The target was a globin from an unclassified Shewanella.

Target sequence: MKDYNAIFNASYERITKRYYDEFIEIFYYKLTSKCPDIKSRIEALDMNTQRHVFKHSLAYMVYFSSVRVSDDDLTKLAIRHQTMGIKDSQFPLWLDAFVETLPQVDSRYTDDDADAWRIILSPSIEFMKCISHRVKP

Starting binder: NLKFLIQIPFNMVDFAKDFIEDIKKNADEETSKKLDKLYKEVEKVAKEIEKAKEKLKKADDEDEKEEISKELKKHFKQLMDLEDEIFEIAQNN

Predicted structure:
């Protein structure tokens, strides 16, 4: 019986405290490779803005999933990503890019980490995907 | 998960402060003054979160814990509003 909350917490600490900027750089490379139609919009942001957008988005998604808040404020995050050109079908690719980045920066990575992150982030990803259907540009 | 009820708002405080400092590196004086005001607002929210954290450590009653949790969620929402203002400044410069 695996404790995915403990696995998630340890992985979150390793990523956000030890190699966060490198993680974000590799993440965006993978995301834009999976979603080439959004590449130019993402690259129009300077690197500090790209890092900030990622850090804020991840914090919010973890908060939403872990603290169990139902909040119209997640709609603001979904709108921001939609204005960056992220389509409904691309939100799962966001999660794929995230999980694929883990082994590239984390020497202690195991596949249990990927499972833990998918469990924690999927509710937020599905919520934003749903909101993107409702708020078409 | 009560751990993230406190941890995430503090992480967002740090992210906001770092972002303001990065924008200020190339900001004109008018923009820098707006960012200084926002920085002070972020610090004010951080102090409220610290107070709520100390209250939660002492709370044994579930109703009291729930009230403190509502307070922390309000502070999280305050940080989101401040983030929107900072991000708008970044997009306009």
């Amino acid at each position: 019986m695996k404790d995915y909350n403990a696995i998630f917490n340890a992985s979150y600490e390793r990523i956000t405290k030890r190699y966060y900027d490198e993680f974000i750089e590799i993440f965006y490379y993978k995301l834009t490779s999976k979603c080439p139609d959004i590449k130019s919009r993402i690259e129009a942001l300077d690197m500090n803005t790209q890092r900030h957008v990622f850090k804020h988005s991840l914090a919010y998604m973890v908060y939403f999933s872990s603290v169990r808040v139902s909040d119209d404020d997640l709609t603001k995050l979904a709108i921001r990503h939609q204005t960056m050109g992220i389509k409904d079908s691309q939100f799962p690719l966001w999660l794929d890019a995230f999980v694929e980045t883990l082994p590239q920066v984390d020497s202690r990575y195991t596949d249990d980490d990927a499972d833990a992150w998918r469990i924690i982030l999927s509710p937020s990803i599905e919520f934003m995907k749903c909101i993107s259907h409702r708020v078409k540009p | 998960n009560l751990k993230f009820l406190i941890q995430i708002p503090f992480n967002m405080v740090d992210f906001a402060k770092d972002f303001i400092e990065d924008i200020k590196k190339n900001a004109d004086e008018e923009t820098s003054k707006k960012l200084d005001k926002l920085y002070k607002e972020v610090e004010k929210v951080a102090k409220e979160i610290e107070k709520a954290k100390e209250k939660l450590k002492k709370a044994d009653d579930e109703d009291e814990k729930e009230e403190i949790s509502k307070e922390l969620k309000k502070h999280f929402k305050q940080l989101m509003d401040l983030e929107d203002e900072i991000f708008e400044i970044a997009q306009n410069n």

All structures were computer models, and every effect on binding was predicted from them rather than measured.

## Mutant 1

Carrying F4->T/D84->E, the complex appeared far less stable than the reference, the starting design. In binder helix 1, F4 had nestled among target F8, N9, Y12, V62 and S66, whereas the small, polar threonine reached only S66. In helix 3, E84 lost aspartate's salt bridge to target R80. Either loss could have mattered.

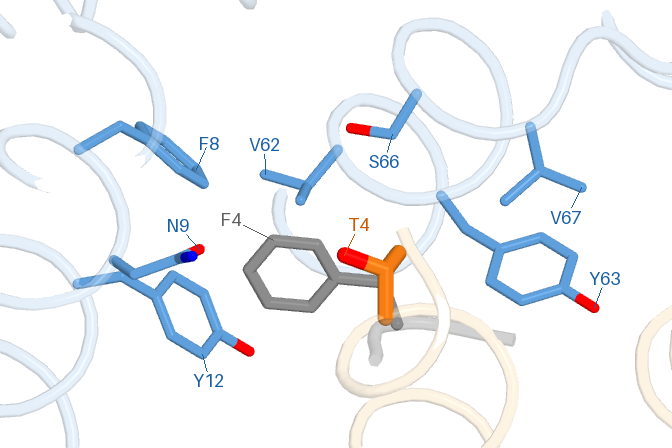
F4->T near target F8, Y12, V62 and S66, with the old side chain gray, the new one orange and target residues blue. Here and below, any dashes link polar atoms that lie close in one sampled model; only those that persist from model to model count as bonds in the text.

## Mutant 2

Consider F4->Y/F15->Y/F87->M, which sharply worsened predicted binding. Binder Y15 added a contact with target Y20, and M87 one with H52, but Y4 found no stable partner and the binder shifted. The site that had held F4 may have had no room for a hydroxyl.

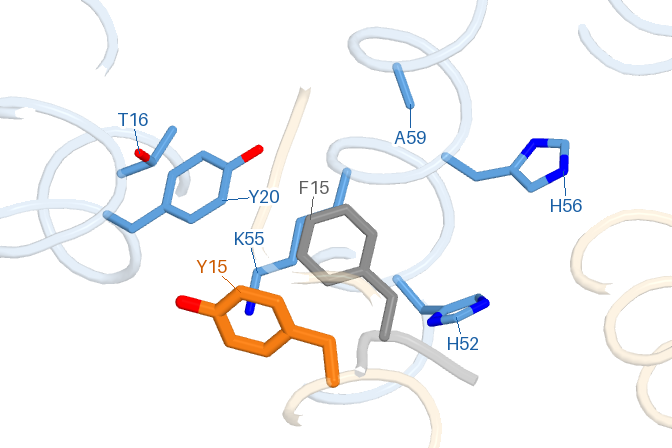
F15->Y near target Y20 and K55.

## Mutant 3

Introducing N11->Y/M12->Y/F15->E brought a steep decline in predicted binding. Binder N11 had hydrogen-bonded to target Y12, M12 had grazed H56 and A59, and F15 had rested against K55. The mutant could not be placed reliably, so its contacts offered no explanation.

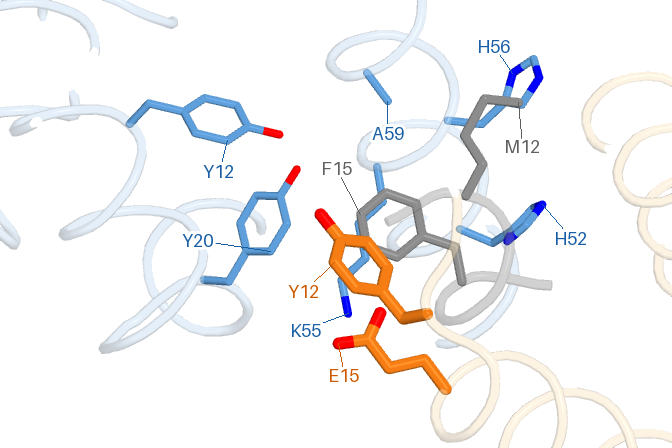
F15->E/M12->Y overlaid on the reference pose, near target K55, H56 and A59.

## Mutant 4

The predicted effect of F19->G/Q91->R on binding was a reduction. Binder F19 had covered target T49 and H52. Glycine, which lacks a side chain and tends to loosen helices, lost both contacts, and the binder moved. Position 91 had no lasting contact before or after, making glycine the likelier cause.

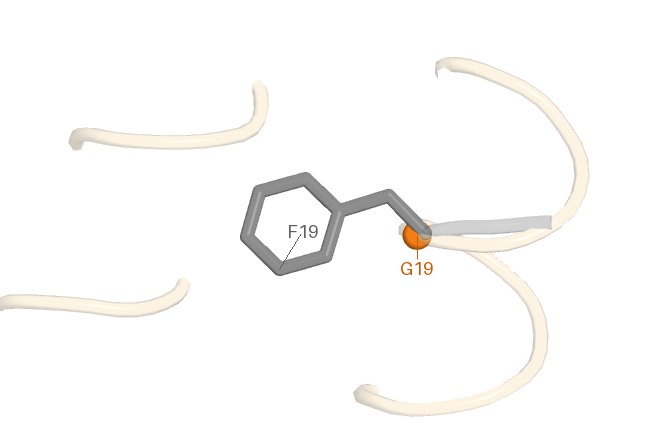
F19->G, with the old binder overlaid on the new pose and no target residue near enough to draw.

## Mutant 5

With N11->V/K73->I, predicted affinity fell far below the reference. Valine could not reproduce binder N11's hydrogen bond to target Y12, and isoleucine replaced a helix 3 lysine lying along target V67 and V69. No trustworthy pose emerged to separate their effects.

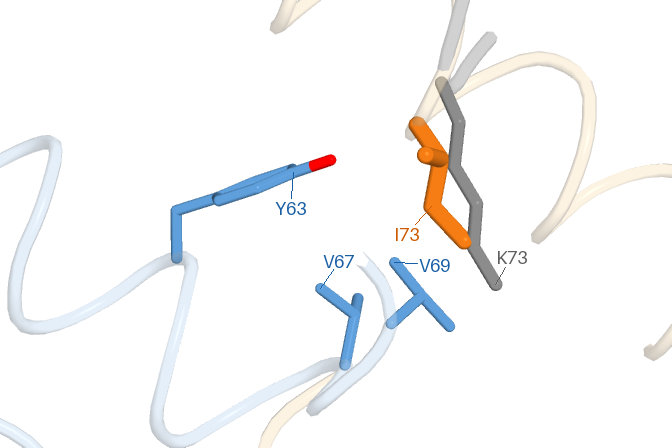
K73->I near target Y63, V67 and V69.

## Mutant 6

Carrying I8->V/P9->L/F15->I, the modelled complex appeared more stable than the reference. Binder V8 kept target A59 and traded V62 and Y63 for Y12, while L9 still met Y63 and I15 still met K55. Replacing proline may have steadied helix 1, though no substitution was tested alone. The gain came despite losing binder K3's salt bridge to target E13. This mutant became the reference.

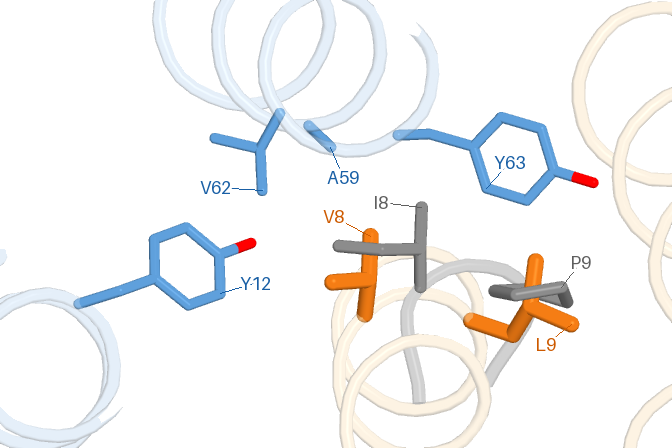
I8->V/P9->L near target Y12, A59, V62 and Y63.

## Mutant 7

Consider N11->L/F19->W, which worsened predicted binding. Binder L11 touched target Y12 and T16 but gave up the hydrogen bond to Y12. The larger W19 spread from target H52 onto V53 and H56, while binder M80 lost H56. The added nonpolar contact apparently did not repay these losses.

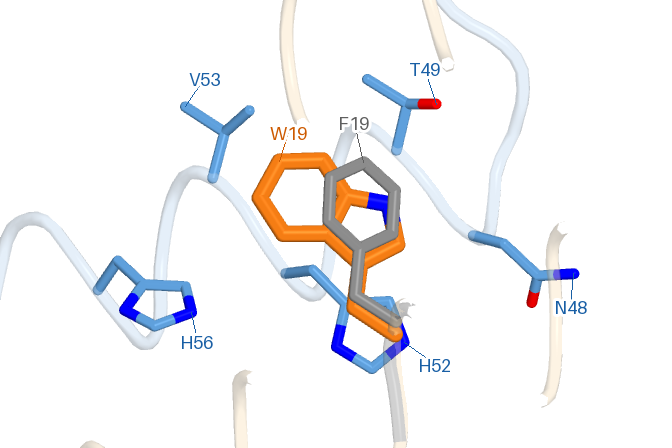
F19->W near target H52, V53 and H56.

## Mutant 8

Introducing L5->A/K73->R/F76->Y produced a large drop in predicted binding. Binder L5 had spanned target Y63, S66 and V67, but alanine reached only Y63. R73 lost the salt bridge that lysine made with target D71 in the reference. Y76 stayed against target Y60 and Y63 but exchanged L74 for V69 and D73. Any of the three could have contributed.

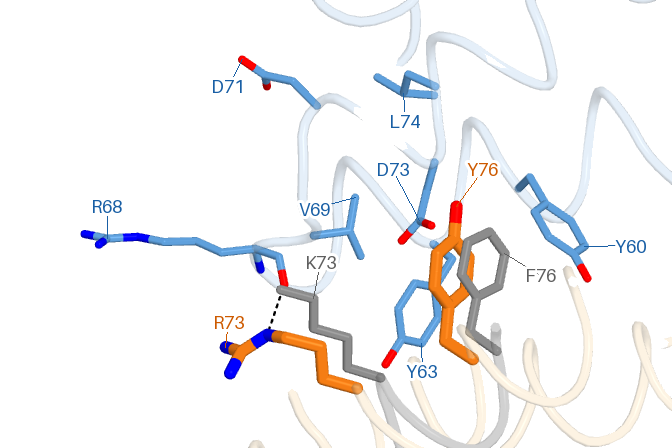
F76->Y/K73->R near target Y60, Y63, D71 and D73.

## Mutant 9

The predicted effect of L5->F/F76->I/D81->M was a severe reduction in binding. Binder F5 kept leucine's partners, I76 lost target L74, and M81 lost aspartate's faint contacts with target L77 and R80. Binder L9 also left target Y63, suggesting that the new shapes fitted poorly around that ring.

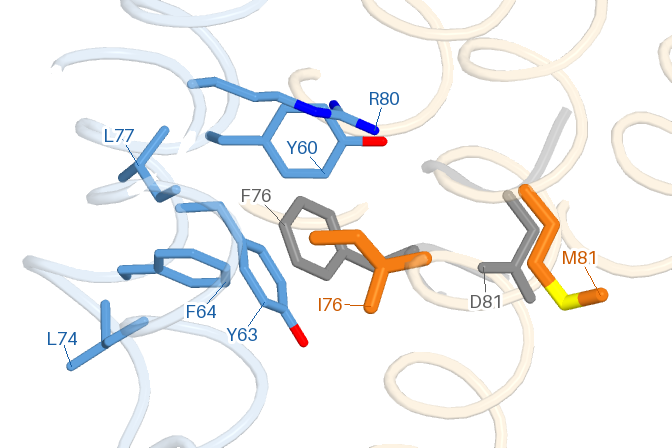
F76->I/D81->M near target Y60, Y63, L74 and R80.

## Mutant 10

With V8->A/D84->E, predicted affinity was greatly diminished. Binder A8 touched target Y63 instead of Y12 and A59, and nearby F4 also lost Y12. E84 only brushed target R80, aspartate's salt-bridge partner. Alanine was perhaps too small to support the hydrophobic cluster on helix 1.

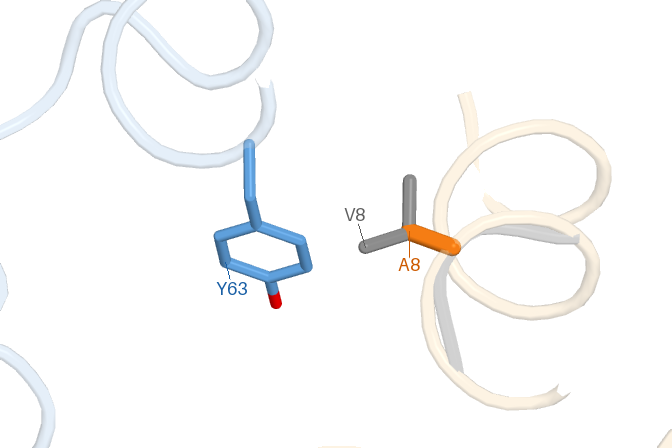
V8->A near target Y63, with the old binder overlaid on the new pose.

## Mutant 11

Carrying L5->A/N11->L, the modelled complex appeared much less stable than the reference. Binder A5 again lost target S66 and V67, and L11 touched target Y12 without hydrogen-bonding to it. Each substitution had now failed with two different sets of companions, which implicated both without isolating either.

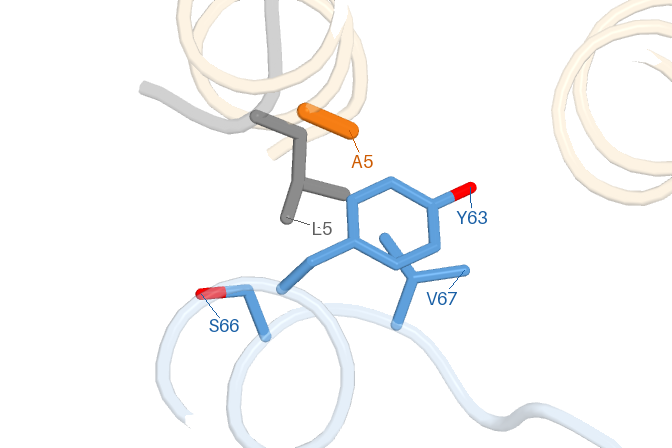
L5->A near target Y63, S66 and V67.

## Mutant 12

Consider F19->Y/D84->E, which improved predicted binding. Binder Y19 kept its ring against target H52, and its added hydroxyl allowed a hydrogen bond to T49. The longer E84 switched its salt bridge from target R80 to K76, and the backbone of binder L72 gained a hydrogen bond with target Y63.

D84->E had also appeared in mutants 1 and 10, where it formed no replacement bridge, so its value may have depended on context. Both substitutions were carried into the new reference.

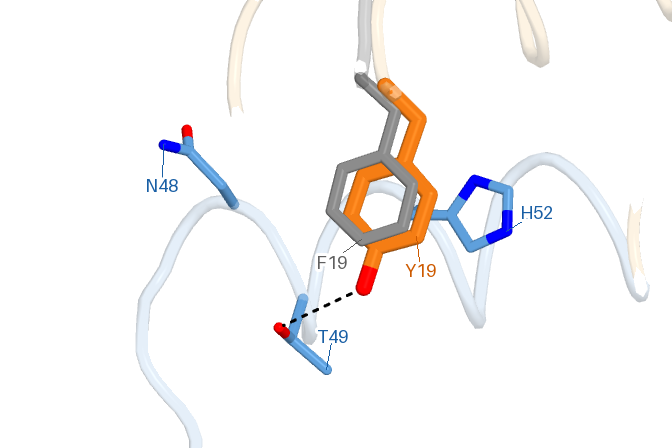
F19->Y near target N48, T49 and H52.

## Mutant 13

Introducing A16->D/M80->L led to a steep decline in predicted binding, with no dependable pose. Binder A16 had made no lasting target contact, while M80 had lain against target H56 and Y60. Aspartate might have disturbed helix 1, or branched leucine might have fitted less well than flexible methionine.

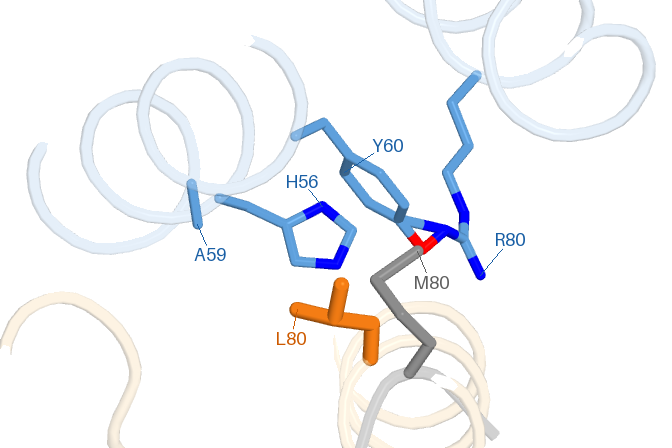
M80->L near target H56 and Y60.

## Mutant 14

The predicted effect of F76->Y/M80->L on binding was a large reduction. Binder Y76 retained target Y60 and Y63, but its hydroxyl gained no hydrogen bond. L80 lost target H56, though it gained D73 and a backbone hydrogen bond with Y60. These modest contact changes did not readily explain so large a loss.

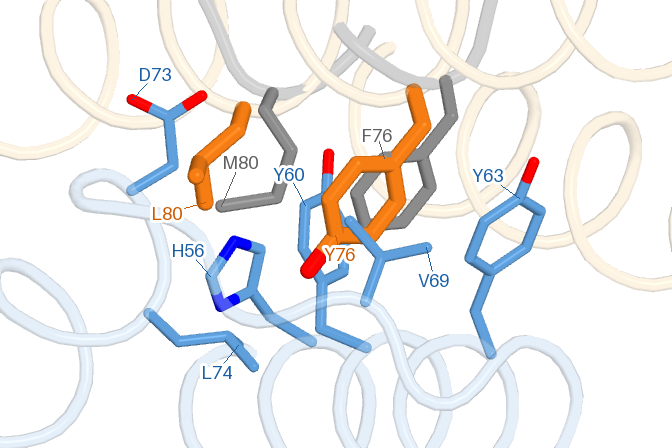
F76->Y/M80->L near target H56, Y60, Y63 and D73.

## Mutant 15

With M12->L/E88->A, predicted affinity stayed about level with the reference. Binder L12 sat more firmly against target A59 than methionine had, but L5 lost target S66. Position 88 had no persistent contact in either form. Neither substitution was kept.

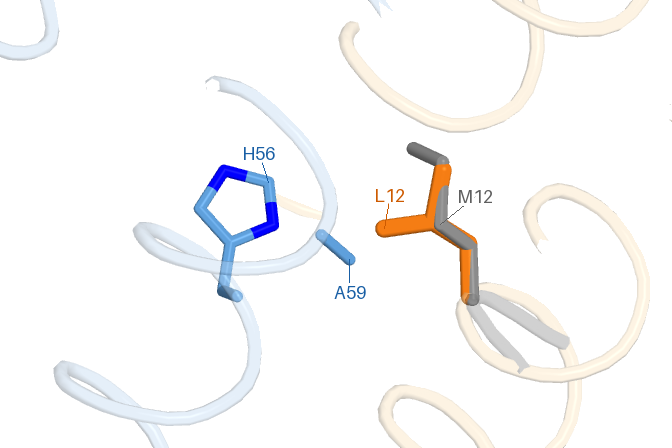
M12->L near target H56 and A59.

## Mutant 16

Carrying A16->D/D22->E, the complex appeared far less stable than the reference and could not be modelled with confidence. Binder D22 had touched target N48, and glutamate preserved its charge. A16->D had now twice accompanied this kind of failure, hinting that a charge there disrupted the binder's own fold.

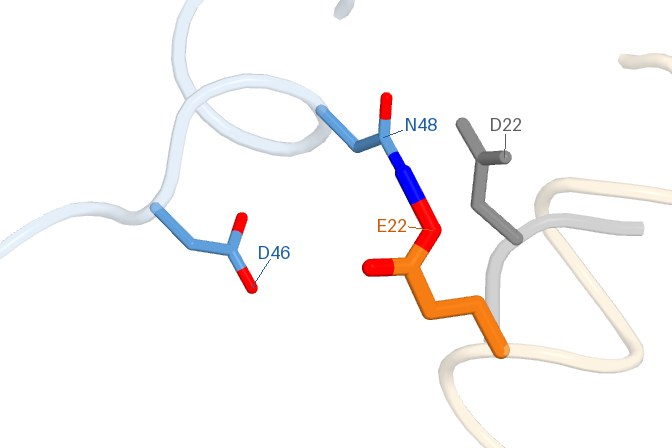
D22->E near target D46 and N48.

## What the target favored

The best design was mutant 12, which carried I8->V/P9->L/F15->I/F19->Y/D84->E and was predicted to bind better than the start.

Final binder: NLKFLIQVLFNMVDIAKDYIEDIKKNADEETSKKLDKLYKEVEKVAKEIEKAKEKLKKADDEDEKEEISKELKKHFKQLMDLEEEIFEIAQNN

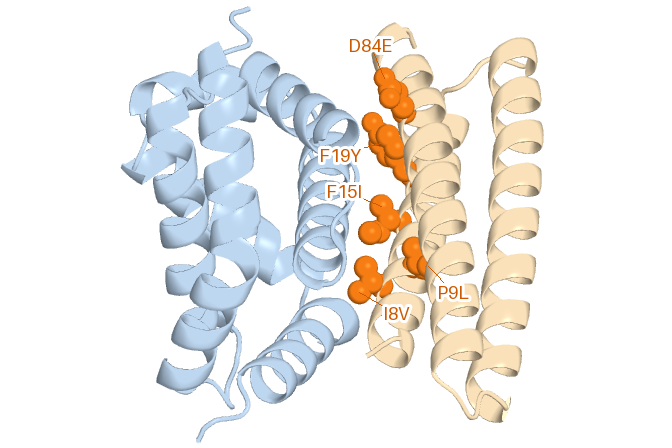
The final complex, with the target pale blue, the binder pale orange and the substituted side chains as orange spheres.

On binder helix 1, the predictions favored a close-fitting hydrophobic cluster: phenylalanine at 4 among target F8, Y12 and V62, with medium aliphatic side chains at 5, 8 and 9 around target Y63. Further along, they favored N11 hydrogen-bonding to target Y12, isoleucine at 15 against K55, and tyrosine at 19 pairing ring contact at H52 with a hydrogen bond to T49.

On helix 3, they favored F76 and M80 against target Y60, Y63 and H56. Binder K77, E83 and E84 complemented the target's charged D73, R80 and K76, respectively, although E83 and K77 were never varied.

Most substitutions came in groups, so the cautions remained tentative. The predictions argued against shrinking binder positions 4, 5 or 19, alanine at 8, tyrosine at 4 or 76, replacing N11 or M80, and aspartate at 16.